Biochemist: The target is a UspA domain-containing protein: MVIIAAVDQTEPNDDVVREGRRLADAFGAPLHVVHALDRSTFIELERGQVEDEGETVPLEEVRGMGQTIASEALERIGVEGTPVGLVGEPAEEIIDYADRNDASHIVLGGRSRSPVGKALFGSVTQSVLLNTSRPVVSVHNEEA

The starting antibody Fv is: VH: QVQLVQSGGGVVQPGRSLKLSCLASGYISNNFDFNWVKQRPGRGLEWIGRIELEDDSIHYNQDFKDRFTISRDKSKNTLYLQMNSLRPEDTAVYYCARGPFGGFADWGQGTLVTVSS VL: DIQMTQSPSTLSASVGDRVTITCKASENIRFRLSWYQQKPGKAPKLLIYGAFLLKTGVPSRFSGSGSGTDFTLTISSLQPDDFATYYCGQGYSKSVTFGQGTKVEVK

Here is the predicted structure of the unmutated complex.
């Protein structure tokens, strides 16, 4: 049983990792911080790598990139956890990872568009909410 | 957040030795290794070597391997650079650094070493 | 060792200009390329790692591109705070190496 916190490179939300750590402590469970790299990013990297040698970028390199992003988030927050890199469509990879590890909770960032209290979810968070049966914790970064 | 605080610099005569320290604070994962970097006045950056946190293996720039030694005290979260047989061309600011993909996100403030008579 | 060659060595620019700095590796380093900014008397500051990943807190006017041997740092609209010296560095091999630097100066 693990707590999963999914971090974003382009819109980092440090409270996702903090909430993940809090839940992990409360349940006596390990925290896994995950980052999934989109396939479109991977395709662009492959184009740059195949010019002379006809080689593709190894998936291990792309997975390592995601793991590195997760590691940076843990170090920036100053909390202990297991950094994990995933490659593929982010919502699908997060859900599959949660199922493989029997996650008790998936912690994700949301975003607030308005001070009138209507929360908006990014596309990854919305897709995870719609397609998992596991408890999801959405952590918003208020910008009033 | 990881912070790196350096000490141990100064003015020394040629032929002498000096030991630099880099104290790390914050959560330190095994994923990002510690490095030493040299910068002579008005010059670019030159990598000296690193110690890998997972297994304490050490890799050196060959230009420094004979005279410089990297070590670590895990109990104090401190990285060391032992510099022997110092020469005037060793006059430089020395940085400890670490970060993702060999990209150094965290840098110490730098330690000035001056080698002159 | 993998040699890193930056171009140009010095670049004169005005606020608002689009600035492009290139870095060429002597052998394939995949995407293990970083960009740094350094101002006098300060430690280098990481801008980009993994050739294109923007370090948290770095303004979005900075971007990186390329892989393999040819890499580019772009500043889309130069700001007064961006006059500095820029370095590339590779972390692919066991030995880390840096480019010689590019000084971005006021025109």
């Amino acid at each position: 049983m693990v707590i999963i916190a999914a971090v974003d490179q382009t819109e980092p939300n440090d409270d996702v990792v903090r909430e993940g750590r809090r839940l992990a402590d409360a349940f006596g469970a390990p925290l896994h911080v995950v980052h999934a790299l989109d396939r479109s990013t991977f395709i662009e990297l492959e184009r740059g790598q195949v010019e002379d040698e006809g080689e593709t970028v190894p998936l291990e390199e792309v997975r390592g990139m995601g793991q590195t992003i997760a590691s940076e988030a843990l170090e920036r927050i100053g909390v202990e956890g297991t950094p994990v890199g995933l490659v593929g469509e982010p919502a699908e990879e997060i859900i599959d990872y949660a199922d493989r590890n029997d996650a008790s909770h998936i912690v994700l960032g949301g975003r607030s568009r308005s001070p009138v209290g209507k929360a908006l979810f990014g596309s990854v968070t919305q897709s995870v909410l719609l397609n998992t049966s596991r408890p999801v914790v959405s952590v918003h970064n208020e910008e009033a | 957040q990881v912070q790196l605080v350096q000490s141990g610099g100064g003015v020394v005569q040629p032929g002498r030795s000096l030991k630099l320290s880099c104290l790390a604070s914050g959560y330190i994962s095994n994923n990002f290794d510690f490095n030493w970097v040299k910068q002579r006045p008005g010059r670019g950056l030159e990598w000296i070597g690193r110690i890998e946190l997972e297994d304490d293996s050490i890799h050196y720039n060959q230009d420094f391997k004979d005279r410089f030694t990297i070590s670590r005290d895990k109990s104090k979260n401190t990285l060391y650079l032992q510099m022997n047989s110092l020469r005037p061309e060793d006059t430089a600011v020395y940085y400890c650094a670490r970060g993702p993909f060999g990209g150094f996100a965290d840098w110490g403030q730098g330690t000035l070493v001056t080698v002159s008579s | 060792d993998i040699q890193m060659t930056q171009s140009p060595s010095t670049l004169s620019a005005s606020v608002g200009d689009r600035v492009t700095i290139t870095c060429k590796a002597s052998e394939n380093i995949r995407f293990r390329l970083s960009w740094y900014q350094q101002k006098p008397g300060k430690a280098p500051k990481l801008l980009i790692y993994g050739a294109f990943l923007l370090k948290t807190g770095v303004p979005s006017r900075f971007s990186g591109s390329g892989s393999g041997t040819d890499f580019t740092l772009t500043i889309s609209s130069l700001q007064p705070d961006d006059f500095a010296t820029y370095y590339c560095g590779q972390g692919y091999s066991k030995s880390v190496t840096f480019g010689q630097g590019t000084k971005v100066e006021v025109k």

Structural biologist: Every structure and effect we discuss is predicted, and none is measured.

Biochemist: Numbering each chain sequentially, with H: and L: for the antibody's heavy and light chains and no prefix for the target, does the H:F32D variant bind more tightly than the start?

Structural biologist: No, predicted binding is far weaker. In CDR-H1, H:F32 rests against the helical residues T68, S71, E72 and E75. The variant cannot be placed reliably, but aspartate probably suffers both from losing the ring and from bringing negative charge near two glutamates.

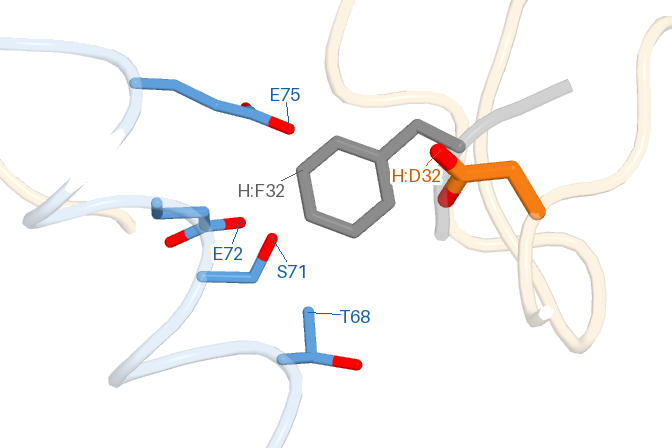
H:F32D beside T68, S71, E72 and E75, with the old side chain gray, the new one orange and target residues blue. Here and below, any dashes link polar atoms that lie close in one sampled model; only those that persist from model to model count as bonds in the text.

Biochemist: Does combining H:F32N, H:F101K and L:Y49G retain, exceed or fall short of the baseline's binding?

Structural biologist: It falls far short in the prediction, with no dependable binding geometry. Besides the H:F32 ring, it removes H:F101 of CDR-H3, which covers G64 and M65, and the framework residue L:Y49, which hydrogen-bonds to E72. Losing so much aromatic surface is plausibly costly, though no single mutation can be blamed.

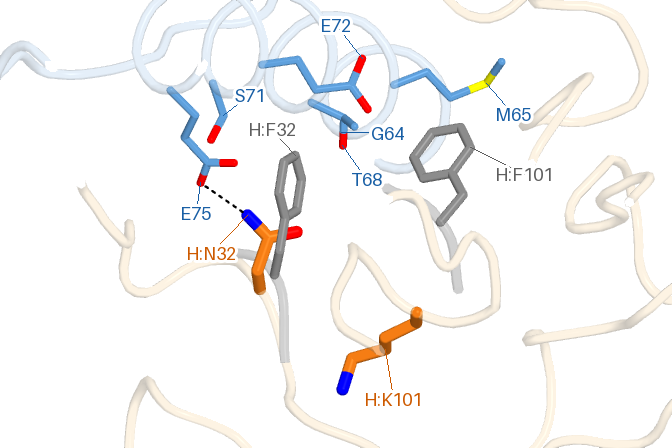
H:F32N and H:F101K with G64, M65, T68, S71, E72 and E75.

Biochemist: Would H:Y27W be worth keeping?

Structural biologist: No, computed binding declines. H:Y27 in CDR-H1 lies across L74, E75 and the loop from G78 to E80. Where the variant sits is uncertain; the larger indole may fit that corner poorly.

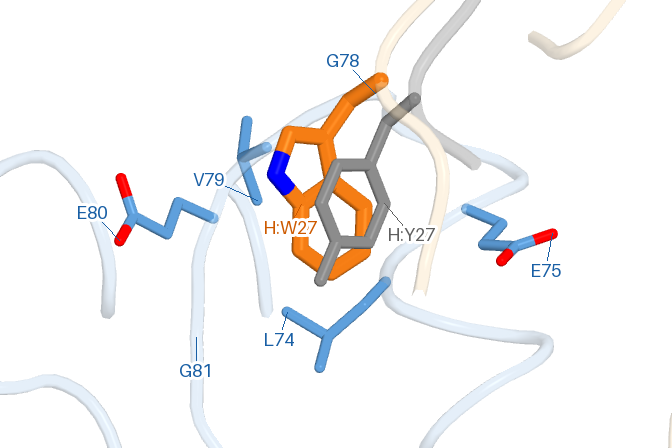
H:Y27W near L74, E75, G78, V79 and E80.

Biochemist: Where does H:N31T land relative to the baseline?

Structural biologist: On par in the model, so it is not adopted. H:N31 in CDR-H1 touches S71 and hydrogen-bonds to it. Threonine keeps the contact without the bond, suggesting that the bond adds little.

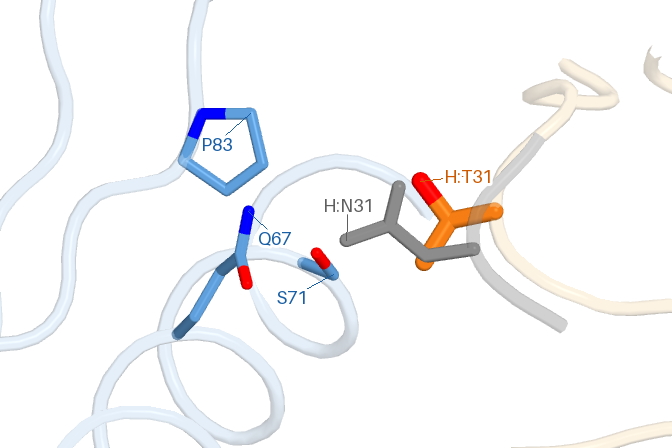
H:N31T with Q67, S71 and P83.

Biochemist: Does H:S29R with H:F32H enhance binding?

Structural biologist: No, it sharply reduces predicted binding and leaves the pose unresolved. H:S29 in CDR-H1 hydrogen-bonds to E75 through both backbone and side chain. Arginine might seem a natural partner for that glutamate, but it is much bulkier, and histidine makes H:32 more polar. Either could be responsible.

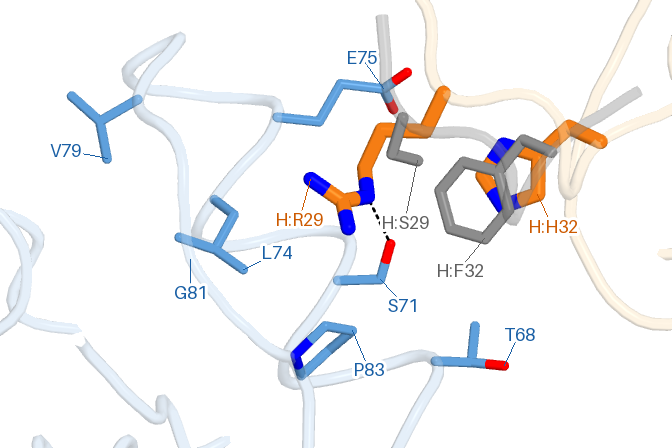
H:S29R and H:F32H around T68, S71, L74 and E75.

Biochemist: Does a variant with H:F101I, L:Y49D and L:L54F bind more tightly?

Structural biologist: No, binding is expected to be much weaker, and no trustworthy complex emerges. The mutations replace the ring over G64 and M65, put an acid where tyrosine bonds to E72, and enlarge a CDR-L2 residue whose backbone bonds to Q9. Repulsion from E72 is one possible cause.

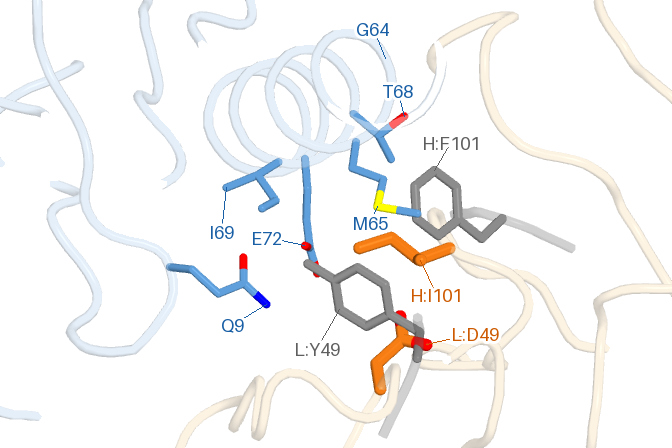
H:F101I and L:Y49D with Q9, G64, M65, T68, I69 and E72.

Biochemist: Does H:S29Q with H:P100I match, exceed or fall short of the baseline?

Structural biologist: It exceeds the baseline's predicted binding by a wide margin, and both mutations carry forward. In CDR-H3, H:P100 touches T68, whereas isoleucine reaches E72 too. H:Q29 keeps the backbone bond and packing with E75 but lacks serine's side-chain bond. Elsewhere, H:R98 gains a salt bridge to E72 and L:R32 settles against E61, while H:Y27 loses packing with L74, E75 and E80. A closer fit along the helix may explain the gain, though the two contributions cannot be separated.

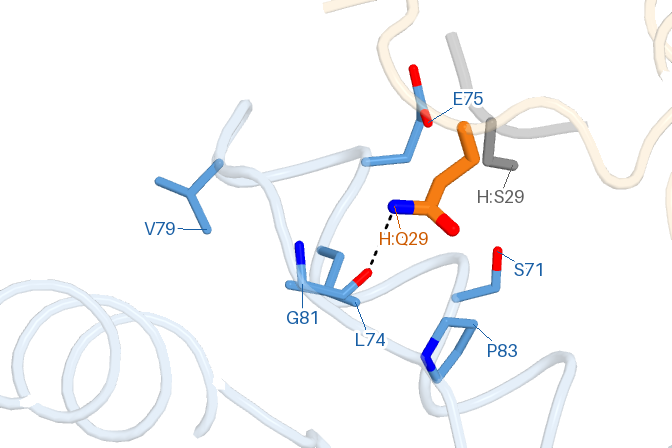
H:S29Q beside S71, L74, E75 and V79.

Biochemist: Would H:Q29S, H:D33S and L:F31I together be worth adopting?

Structural biologist: No, modelled binding declines. The restored serine has no lasting contact with the target, nor does H:33 in either form. In CDR-L1, L:F31 spans F42, L45, V57 and M65, while isoleucine reaches only the last two. H:Y27 recovers E75 and E80, but L:R32 loses its packing against E61. Poorer coverage of the hydrophobic patch may contribute, as may the lost backbone bond at H:29.

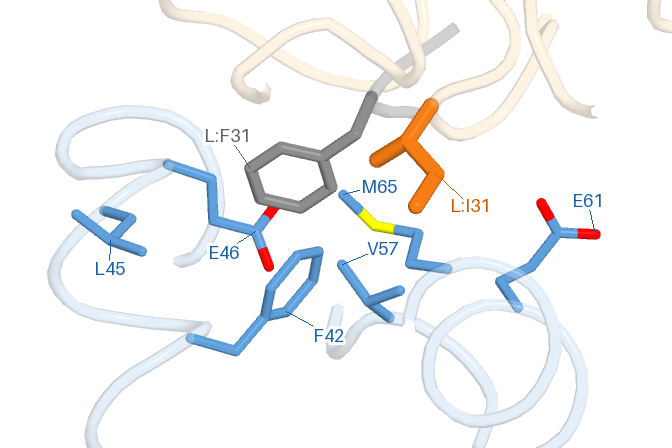
L:F31I with F42, L45, V57 and M65.

Biochemist: Where does L:N28D land?

Structural biologist: About level in predicted binding, so the baseline stays. L:N28 in CDR-L1 hydrogen-bonds to the loop residue E55; aspartate makes no persistent contact, and H:Y27 picks up E80. That hydrogen bond appears dispensable.

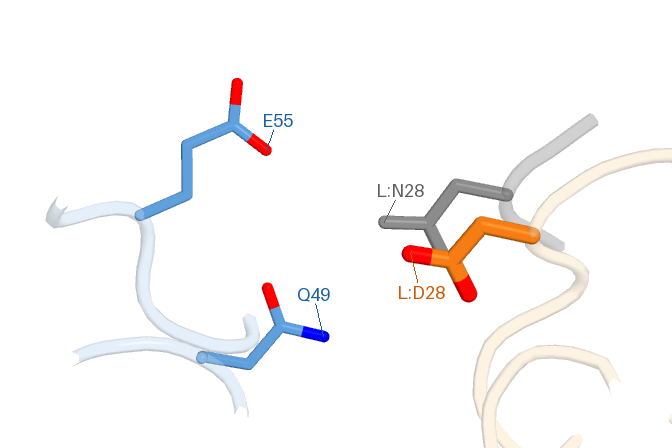
L:N28D near Q49 and E55.

Biochemist: Does pairing L:F31N with L:L53T enhance binding?

Structural biologist: No, computed binding drops steeply, without a convincing pose. L:F31 covers the patch around F42 and M65, and L:L53 in CDR-L2 leans on M65 and I69. Smaller, polar side chains presumably suit this greasy surface poorly, although their separate costs are unknown.

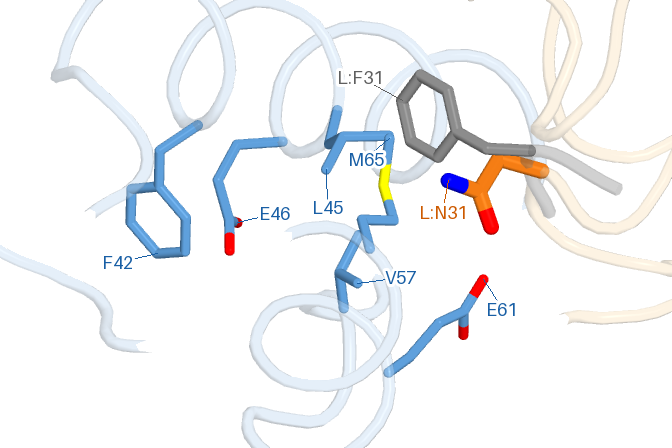
L:F31N beside F42, L45, V57 and M65.

Biochemist: Does L:Y49M with L:F52L give tighter binding?

Structural biologist: No, it is predicted to be far weaker. In this baseline, L:Y49 rests on T68, and L:F52 in CDR-L2 meets F42, L45 and M65. The new contacts are too uncertain to describe. Both replacements are hydrophobic, so ring size or shape may matter at one or both sites.

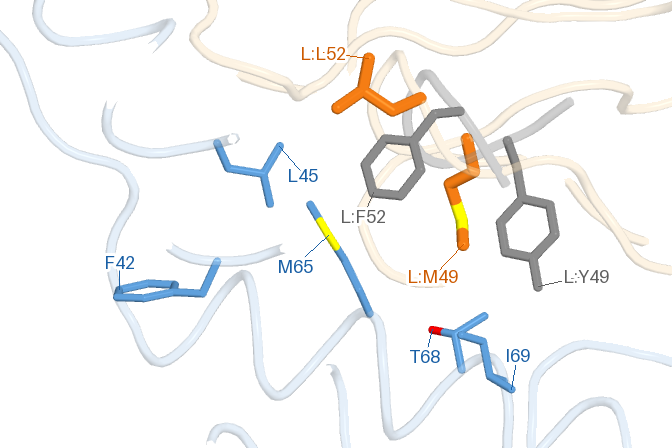
L:F52L and L:Y49M with F42, L45, M65, T68 and I69.

Biochemist: Does H:Y27D retain, exceed or fall short of the baseline's binding?

Structural biologist: It falls far short in the model and has no reliable placement. H:Y27 only grazes E75 here, so its contacts do not explain so large a loss. Aspartate might be repelled by E75 and E80. Since tryptophan also loses ground, both charge and shape could matter.

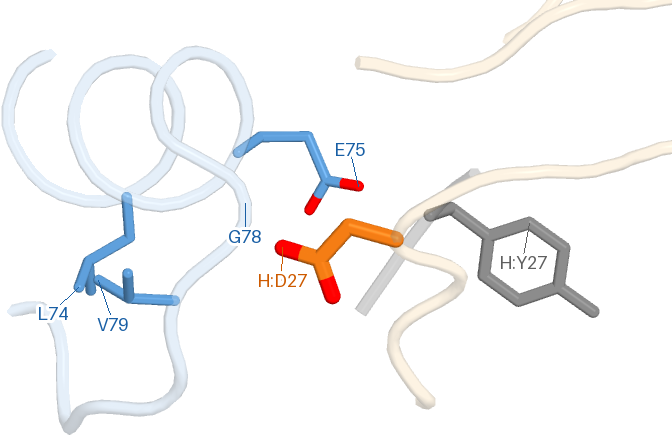
H:Y27D laid onto the earlier design's pose, with L74, E75, G78 and V79.

Biochemist: Would L:R30Y be worth keeping?

Structural biologist: Yes, predicted binding improves, and it joins the baseline. L:R30 in CDR-L1 touches P58 and E61 without forming a salt bridge. Tyrosine lies against V57 and P58 and hydrogen-bonds to E55. Meanwhile, H:Y27 gains contact with E80 and H:F101 loses contact with E61. A flat ring seems to suit this target loop better than a flexible, charged chain.

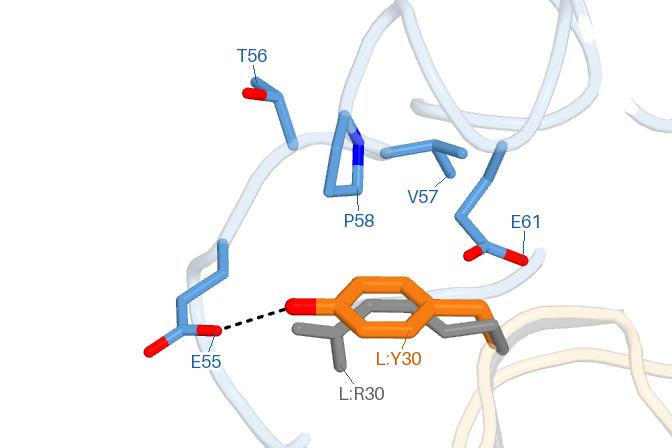
L:R30Y with E55, T56, V57, P58 and E61.

Biochemist: Where does the combination of L:Y30W, L:L33F and L:S95P land?

Structural biologist: Above the baseline in computed binding, so all three are kept. L:W30 gives up the hydrogen bond but stretches along E55, T56, V57 and P58, and H:Q29 gains packing against S71. Neither L:33 in CDR-L1 nor L:95 in CDR-L3 steadily touches the target, before or after. The broader ring is a plausible explanation, but the other mutations could help by shaping the antibody's loops.

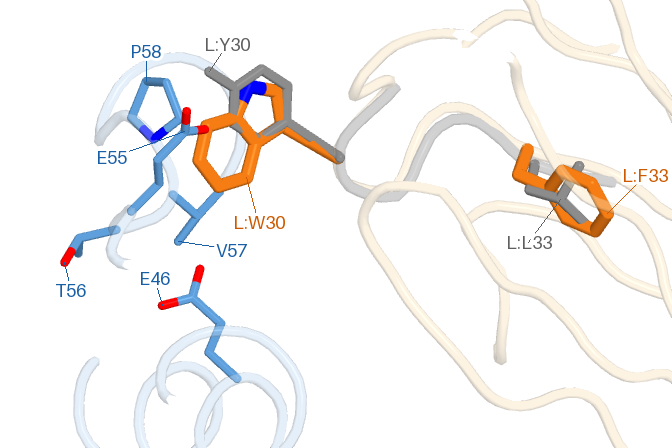
L:Y30W and L:L33F with E46, E55, T56, V57 and P58.

Biochemist: Which design is best overall?

Structural biologist: That last variant, carrying H:S29Q, H:P100I, L:R30W, L:L33F and L:S95P relative to the start. Its predicted binding is far better than the starting design's, and its interface is modelled with confidence.

Its sequence is: VH: QVQLVQSGGGVVQPGRSLKLSCLASGYIQNNFDFNWVKQRPGRGLEWIGRIELEDDSIHYNQDFKDRFTISRDKSKNTLYLQMNSLRPEDTAVYYCARGIFGGFADWGQGTLVTVSS VL: DIQMTQSPSTLSASVGDRVTITCKASENIWFRFSWYQQKPGKAPKLLIYGAFLLKTGVPSRFSGSGSGTDFTLTISSLQPDDFATYYCGQGYSKPVTFGQGTKVEVK

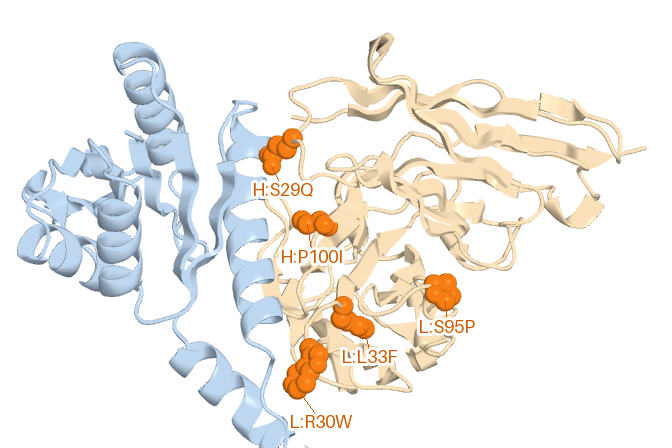
The whole final complex, with the target pale blue, the binder pale orange and side chains that differ from the start as orange spheres.

Biochemist: What does this target want from a binder?

Structural biologist: The predictions favor broad hydrophobic coverage bordered by charged partners. On the light chain, that means a large aromatic at L:30 along E55 to P58, phenylalanines at L:31 and L:52 over the patch around L45 and M65, and L:L53 and L:Y49 alongside. On the heavy chain, H:F32, H:I100 and H:F101 cover the helix from G64 to E75, H:Q29 hydrogen-bonds to S71, and H:Y27 meets the following loop. H:R98 and L:K55 form salt bridges with E72, as L:R32 does with E61, although no variant tests those three residues.

The predictions argue against aspartate at H:27 or H:32, near the target's glutamates, and against tryptophan at H:27. They also disfavor trading the contacting rings for smaller or polar side chains, though much of that evidence comes from combined mutations. The hydrogen bonds from H:N31 and L:N28 appear to be optional.